Researcher: The target is a bacterial CRM domain-containing protein.

Target sequence: MTGKERAVFRKQANTLTPIFQIGKGDISDNMVEAVDAALEKRELIKLSVLETAGLSARDAAEMLSAATGSEVIQCIGRKFVLYRKREED

Starting nanobody, numbered sequentially along the chain: QVQLVETGGGLVQPGGSLRLSCTASGFTFDKYGMNWVRQAPGKGLEWLSSISSDGKNTLYADSVKGRFTISRDNAKNTLYLQMNSLQPDDTAVYFCAKYGEEPSGRYGFYWGQGTQVTVSS

Modelled complex:
């Protein structure tokens, strides 16, 4: 992804509302499946990490990015944004 | 500069076990999550497992869940992968990987030169 492309996605990310909240024990096969499905539907999604999760937002972003083959667009505070381009029909 | 050095590969029979190690330097190891990936002959990279910076959270690909165990020793700057019940399909070069920003400003994985694992009778 180019710097220009990333800047466009970061602007879009500023208006996103988190669709998932990550709590203690939530990084699991079920979460990976849910994130994978959401990326396929929306391409660009925001998640939040609860302070009680026992996991930093950076760790959560990196783990889910690796597991779903997505890119981390933004990680600010306890929120992060993932992007994965879907194949168009 | 980031350096990741994988060791512990070798030739094993089906059903065998190996323990891979990855020694890290050039960054603050305990601030980053770590990953294992592999590349089988003629194929792309396959993500296997991730571990959080403090080692308390792990995640596994379905293909290795229950057989492989990721762990880390932050005092020794070392990442481990215990591989049990190895099968011929596990034959690959195994890499430890760090998520991080490339010099160009992109995000991506940095990985070492890898260690060869061959499972054959």
């Amino acid at each position: 992804m180019t710097g220009k492309e990333r800047a466009v996605f970061r602007k879009q990310a500023n208006t996103l509302t988190p669709i998932f909240q990550i709590g203690k024990g939530d990084i699991s096969d079920n979460m990976v499946e849910a994130v994978d499905a959401a990326l396929e539907k929306r391409e660009l999604i925001k998640l939040s990490v609860l302070e009680t999760a026992g996991l930093s937002a950076r760790d959560a972003a990196e783990m889910l990015s690796a597991a779903t083959g997505s890119e981390v667009i933004q990680c600010i505070g306890r929120k992060f944004v993932l992007y994965r381009k879907r194949e168009e029909d | 500069q980031v350096q990741l050095v994988e060791t512990g590969g070798g030739l094993v029979q089906p059903g065998g076990s190996l323990r891979l190690s990855c020694t890290a330097s050039g960054f603050t190891f305990d601030k980053y999550g770590m990953n294992w990936v592999r590349q089988a002959p003629g194929k792309g990279l396959e993500w296997l497992s991730s571990i959080s910076s403090d080692g308390k959270n792990t995640l596994y690909a379905d293909s290795v869940k229950g057989r492989f165990t990721i762990s880390r020793d932050n005092a020794k700057n070392t990442l481990y992968l215990q591989m049990n019940s190895l099968q011929p399909d596990d034959t690959a070069v195994y890499f430890c990987a760090k998520y991080g920003e490339e010099p160009s400003g992109r995000y991506g994985f940095y990985w070492g030169q890898g260690t060869q694992v061959t499972v054959s009778s």

Modeller: Every structure and binding outcome here is a computed prediction rather than a measurement.

Researcher: Does N57→W + L59→Q in the binder damage the interface?

Modeller: Yes, predicted binding suffers badly. In the starting CDR2, N57 hydrogen-bonds to the backbone of target G54 and rests against L55 and M63, while binder L59 covers target I27, S28 and V32. The variant cannot be placed reliably. Tryptophan may be too bulky, and glutamine too polar for that mostly greasy patch. The start remains the working design.

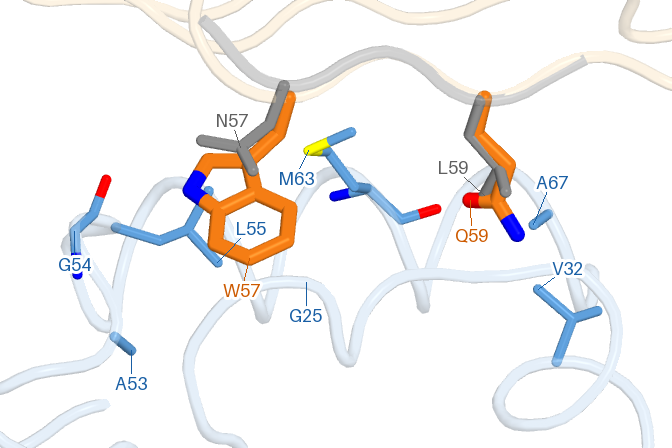
N57→W + L59→Q overlaid on the earlier pose near target V32, G54 and M63, with old side chains gray, new ones orange and target residues blue. In every panel, a dashed line is a polar contact in that particular model; only those that persist from model to model count as bonds in the text.

Researcher: What happens to affinity with L59→H + F109→Y?

Modeller: Predicted affinity falls sharply, and no dependable pose emerges. Histidine puts a polar ring where leucine meets target I27 and V32. In CDR3, F109 lies against target A66, where an added hydroxyl might be awkward to bury. Either swap could be responsible.

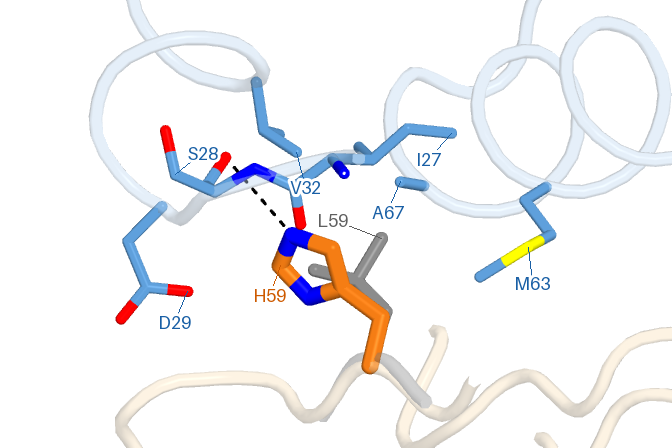
L59→H beside target I27, S28 and V32.

Researcher: How would S50→L + S53→Y change engagement with the target?

Modeller: It greatly weakens modelled engagement. These CDR2 serines sit against a target helix, S50 touching its M63 and S53 hydrogen-bonding to its D59 through both backbone and side chain. The new arrangement is uncertain, but larger residues may hold the loop off that helix.

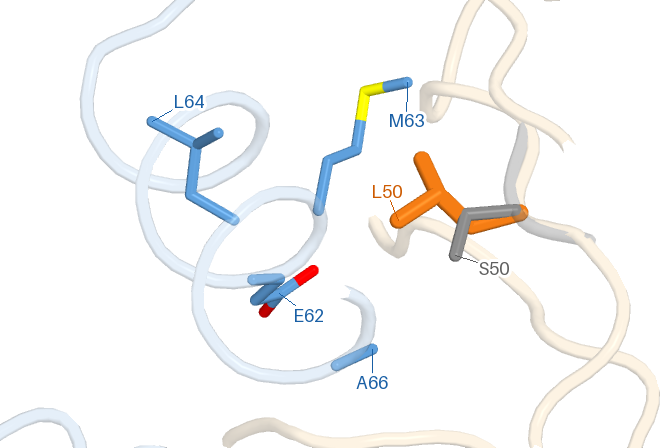
S50→L overlaid on the earlier pose near target E62, M63 and A66.

Researcher: Is S50→G + Y99→F something I'd regret ordering?

Modeller: Probably; predicted binding gets worse. Glycine removes the side chain that touches target M63. Phenylalanine keeps the CDR3 ring that lies against target E62 and V72 in the working design, but lacks its hydroxyl. Without a trustworthy pose, lost packing or lost polar interactions are only possibilities.

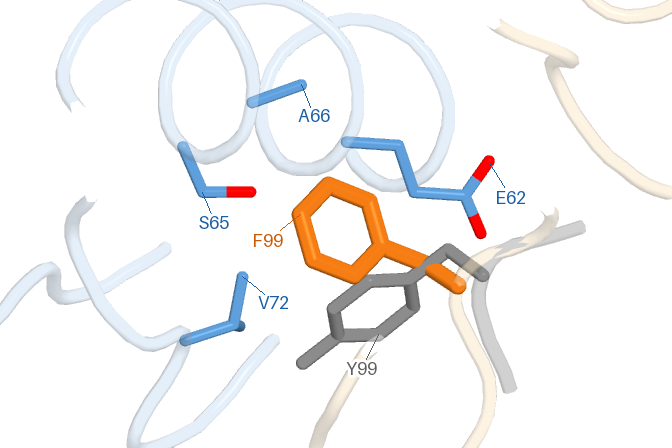
Y99→F beside target E62, S65 and V72.

Researcher: Does G33→Y + S52→Y improve recognition of the target?

Modeller: No, predicted recognition is far worse. Binder G33 in CDR1 makes a backbone hydrogen bond to target E62, and binder S52 in CDR2 sits against target D59. Two aromatic rings plausibly crowd this close approach, though their placement is unresolved.

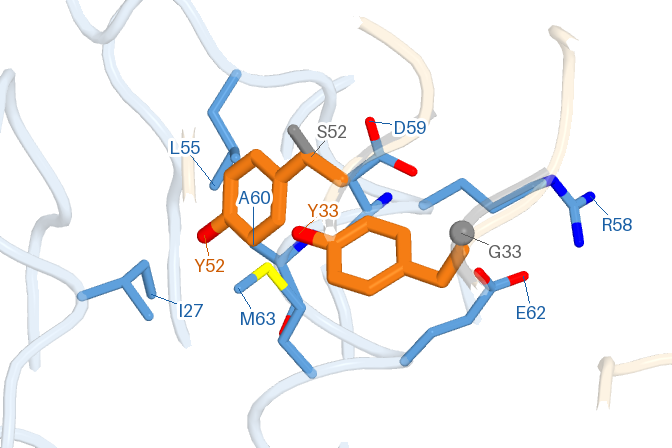
G33→Y + S52→Y overlaid on the earlier pose near target D59, E62 and M63.

Researcher: Would S53→H + N57→E harm the interface?

Modeller: Yes, binding is expected to suffer severely. The swaps replace side chains that hydrogen-bond to target D59 and G54, and glutamate adds negative charge near an acidic helix. Either could matter, but there is no settled pose to inspect.

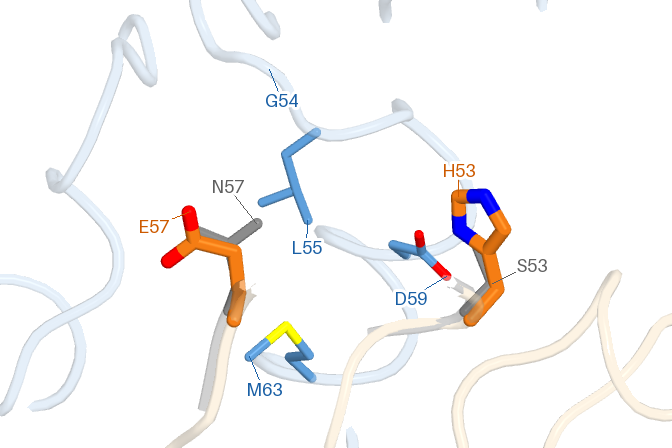
S53→H + N57→E beside target G54, L55 and D59.

Researcher: What happens to affinity when K31→D + Y107→R is introduced?

Modeller: Predicted affinity rises, and both swaps enter the working design. The contacts don't explain why. Position 31 in CDR1 has no consistent partner before or after. In CDR3, R107 leans on target R6 as the tyrosine does, but brings positive charge near target R6, R10 and R58, which would ordinarily be unfavorable.

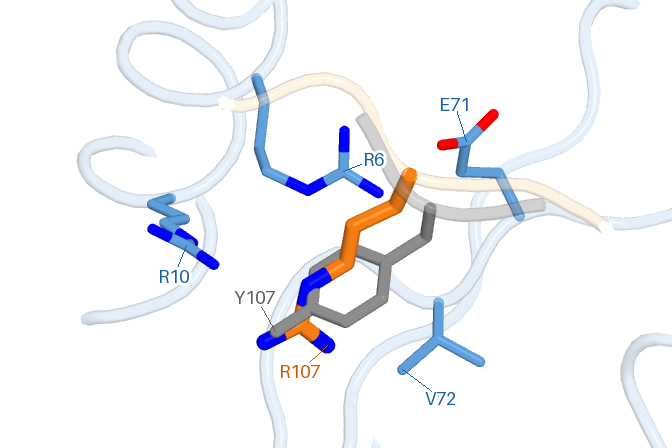
Y107→R beside target R6, R10 and E71.

Researcher: How would D31→E + S52→W change engagement?

Modeller: Predicted engagement drops steeply, with no clear docking arrangement. The swap at 31 keeps the charge at a position lacking a regular partner. Suspicion therefore falls on tryptophan, which may not fit where serine meets target D59, although it isn't tested alone.

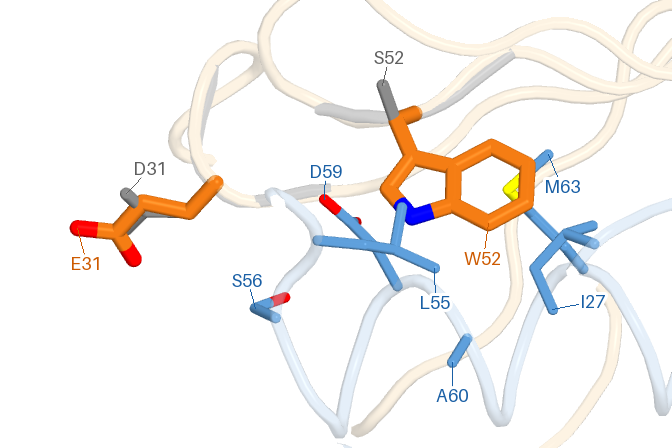
D31→E + S52→W overlaid on the earlier pose near target L55, S56 and D59.

Researcher: Would I regret ordering L59→R + R106→I?

Modeller: Probably; predicted binding gets much worse. Binder R106 in CDR3 touches target M1, which isoleucine may not reach, and arginine at 59 would bring charge to the hydrophobic patch at target I27 and V32. Both are inferences, since the variant has no reliable placement.

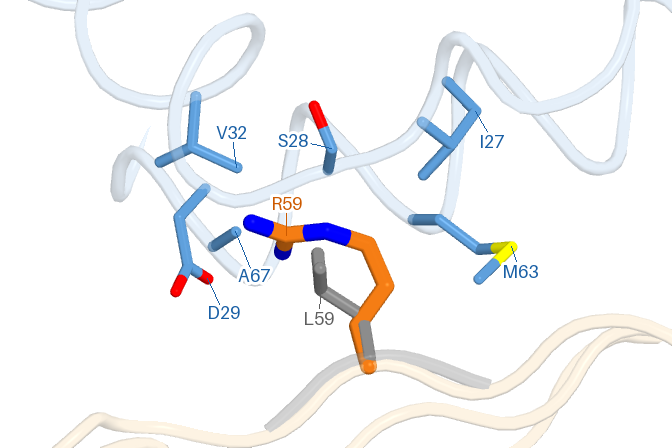
L59→R overlaid on the earlier pose near target I27, D29 and V32.

Researcher: Does D31→W + G100→D give better recognition?

Modeller: Yes, predicted recognition improves, and both swaps are carried forward. W31 only grazes target R58, and position 100 in CDR3 has no lasting contact either way. Elsewhere, binder E101 gains a salt bridge to target R58, binder R107 leaves the like-charged target R6, and binder L59 loses target S28. The benefit may come indirectly from CDR3 settling differently.

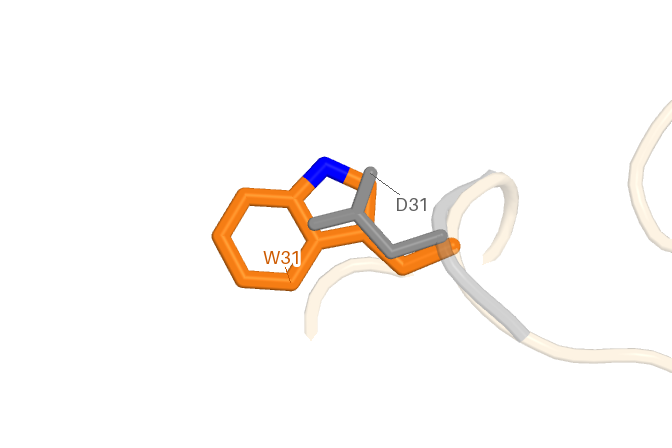
D31→W, with no target residue close enough to be drawn.

Researcher: Can you tell me whether L59→E + R107→G damages the interface?

Modeller: Yes, modelled binding suffers heavily, and the pose is undetermined. In the working design, L59 contacts target I27 and M63, while binder R107 touches target G69. Glutamate is probably a poor match for those nonpolar side chains, and glycine may loosen CDR3.

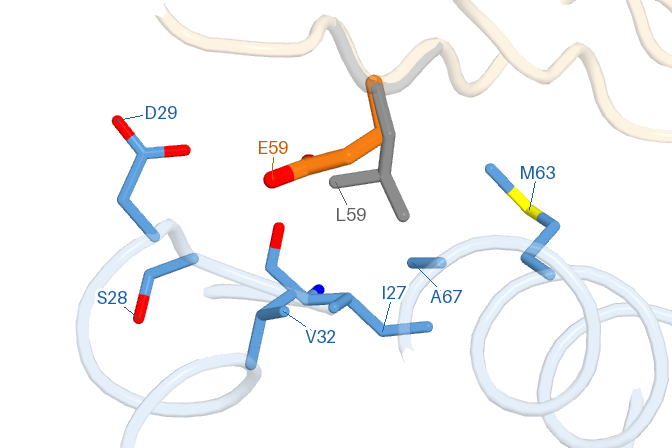
L59→E overlaid on the earlier pose near target I27, V32 and M63.

Researcher: What does G33→A + G105→A do to affinity?

Modeller: Computed affinity rises, and both swaps join the working design. A33 keeps the backbone hydrogen bond to target E62, and position 105 in CDR3 still has no regular partner. The only addition is binder D62 nearing the like-charged target E33, so contacts don't explain the gain. Replacing glycines may stiffen the loops.

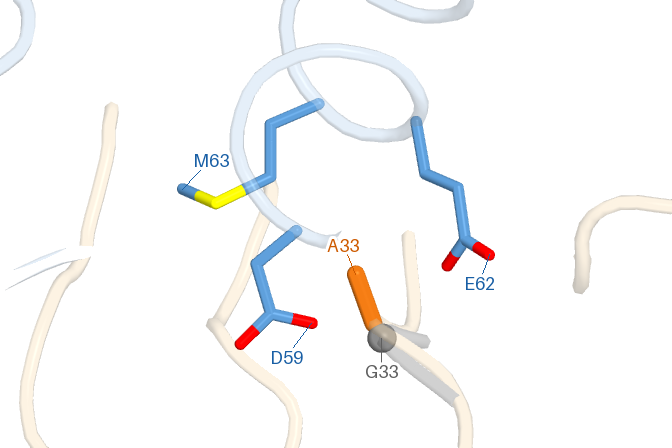
G33→A beside target D59, E62 and M63.

Researcher: How does S50→L + F109→R affect engagement?

Modeller: Predicted engagement becomes much weaker. L50 touches target E62 as well as M63, but R109 gives up phenylalanine's packing on target S65 and A66. The binder shifts: its A33 touches target E62 without the hydrogen bond, its W47 loses target A67, and its L59 loses target I27. New contacts from binder N57 to target D26 and M63 apparently don't compensate.

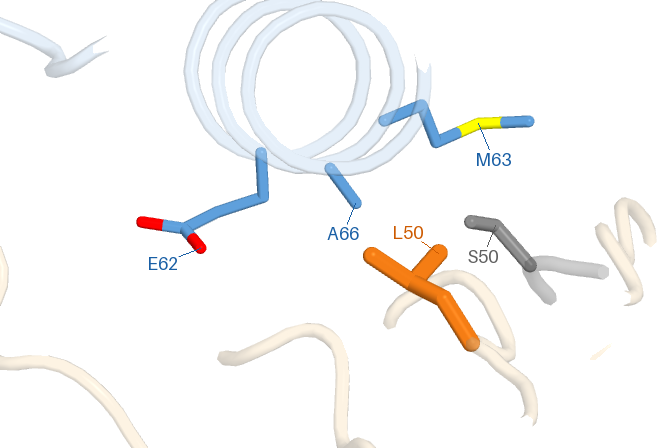
S50→L beside target E62, M63 and A66.

Researcher: Is S50→M + N57→L an order I'd regret?

Modeller: Probably; expected binding gets far worse. Leucine's side chain cannot reproduce asparagine's hydrogen bond to target G54, and methionine may be too long for serine's place against target M63. No convincing pose shows which matters more.

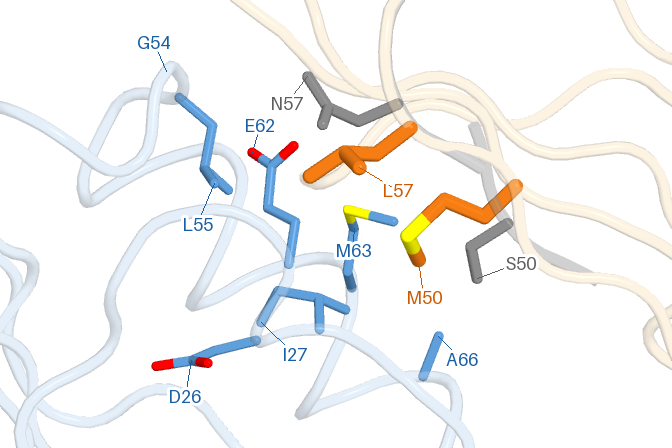
S50→M + N57→L beside target G54, L55 and M63.

Researcher: Does A33→Y + S53→H improve recognition?

Modeller: No, predicted recognition worsens greatly. These binder positions supply hydrogen bonds to target E62 and D59. The variant's geometry is uncertain, but rings could push both loops beyond bonding distance. Room for alanine at 33 need not mean room for tyrosine.

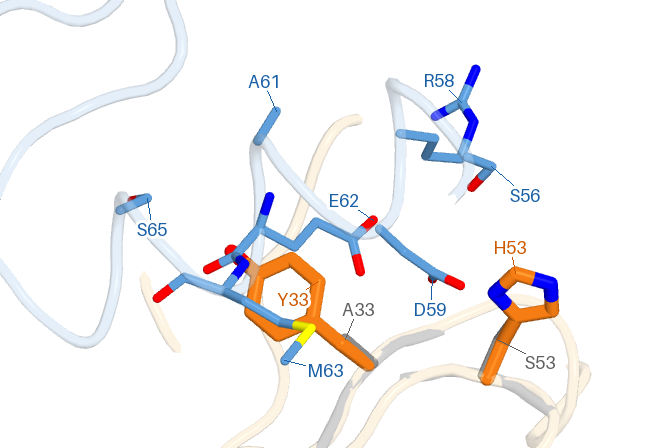
A33→Y + S53→H overlaid on the earlier pose near target R58, D59 and E62.

Researcher: Does S50→E + F109→L hurt the interface?

Modeller: Yes, predicted binding suffers badly, without a well-defined complex. Glutamate would bring bulk and charge against target M63, close to the acidic E62. Leucine offers less surface than phenylalanine to target S65 and A66.

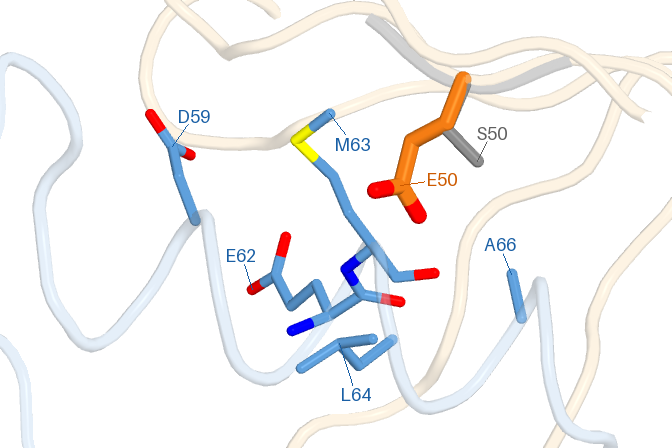
S50→E overlaid on the earlier pose near target D59, E62 and M63.

Researcher: What happens to affinity with Y99→L + F109→L?

Modeller: Predicted affinity holds roughly steady, and the working design stays as it is. L99 keeps contact with target E62 but loses tyrosine's packing on target V72 and the hydrogen bond to its backbone. L109 just brushes target A66, while binder A33 gains packing on target E62. This tolerance suggests that glutamate at 50 is the previous variant's main problem.

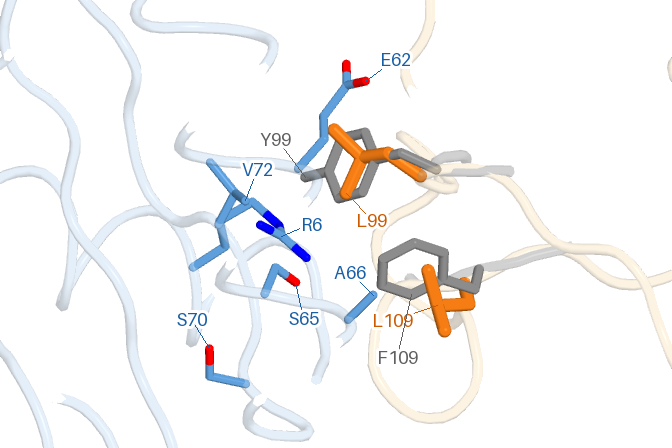
Y99→L + F109→L beside target E62, A66 and V72.

Researcher: How would N35→M + S53→K change engagement?

Modeller: It greatly weakens modelled engagement, which the contacts don't explain. M35 in CDR1 touches target A66 as asparagine does. K53 keeps the backbone hydrogen bond to target D59, packs and forms a salt bridge there in place of serine's side-chain bond, and hydrogen-bonds to target S56. Fitting the longer side chains may carry a cost.

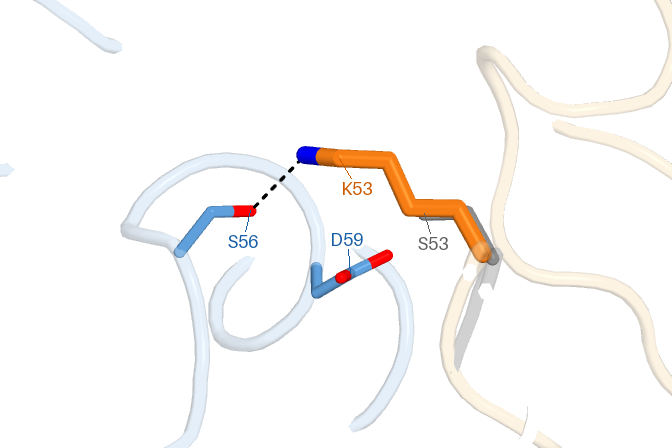
S53→K beside target S56 and D59.

Researcher: Is A33→Y + D54→R something I'd regret ordering?

Modeller: Probably; predicted binding gets far worse, and the pose is unclear. Binder D54 in CDR2 lies near target D59, so reversing its charge looks attractive. However, tyrosine at 33 may again obstruct the approach to target E62, so arginine's own effect is unknown.

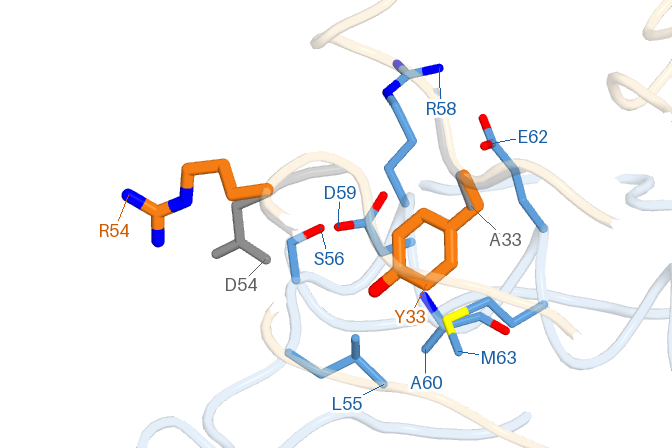
A33→Y + D54→R overlaid on the earlier pose near target R58, D59 and E62.

Researcher: Which design is best overall?

Modeller: The one carrying K31→W + G33→A + G100→D + G105→A + Y107→R. Its predicted binding is far better than the start's, with moderate confidence in the interface.

Its sequence: QVQLVETGGGLVQPGGSLRLSCTASGFTFDWYAMNWVRQAPGKGLEWLSSISSDGKNTLYADSVKGRFTISRDNAKNTLYLQMNSLQPDDTAVYFCAKYDEEPSARRGFYWGQGTQVTVSS

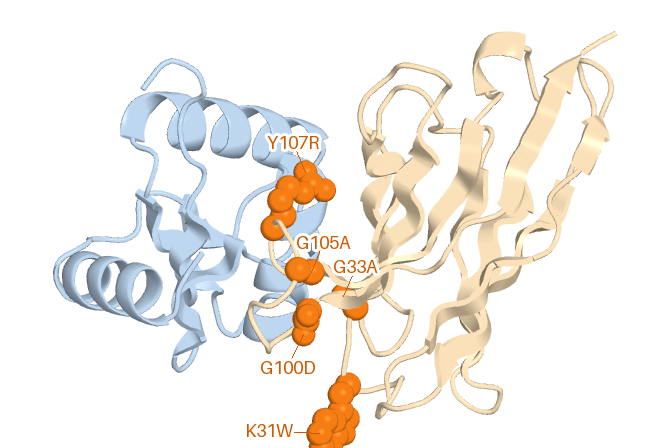
The whole final complex, target pale blue and binder pale orange, with side chains that differ from the start as orange spheres.

Researcher: What does this target want from a binder?

Modeller: The predictions favor small residues against the target helix bearing D59, E62 and M63: alanine at binder 33 and serines at 50, 52 and 53. They also favor asparagine at binder 57 to bond with the backbone of target G54, and hydrophobic leucine at binder 59 against target I27, V32 and M63.

Binder N35, W47, Y99 and F109 cover the region around target A66 and V72, although leucines at 99 and 109 are tolerated together. Salt bridges join binder K65 to target D29 and binder E101 to target R58.

Because the swaps come in pairs, individual preferences remain inferences. Overall, the predictions favor modest or peripheral changes in CDR1 and CDR3, while avoiding bulk at binder 33, 50, 52 and 53, replacement of N57, and polar or charged side chains at 59.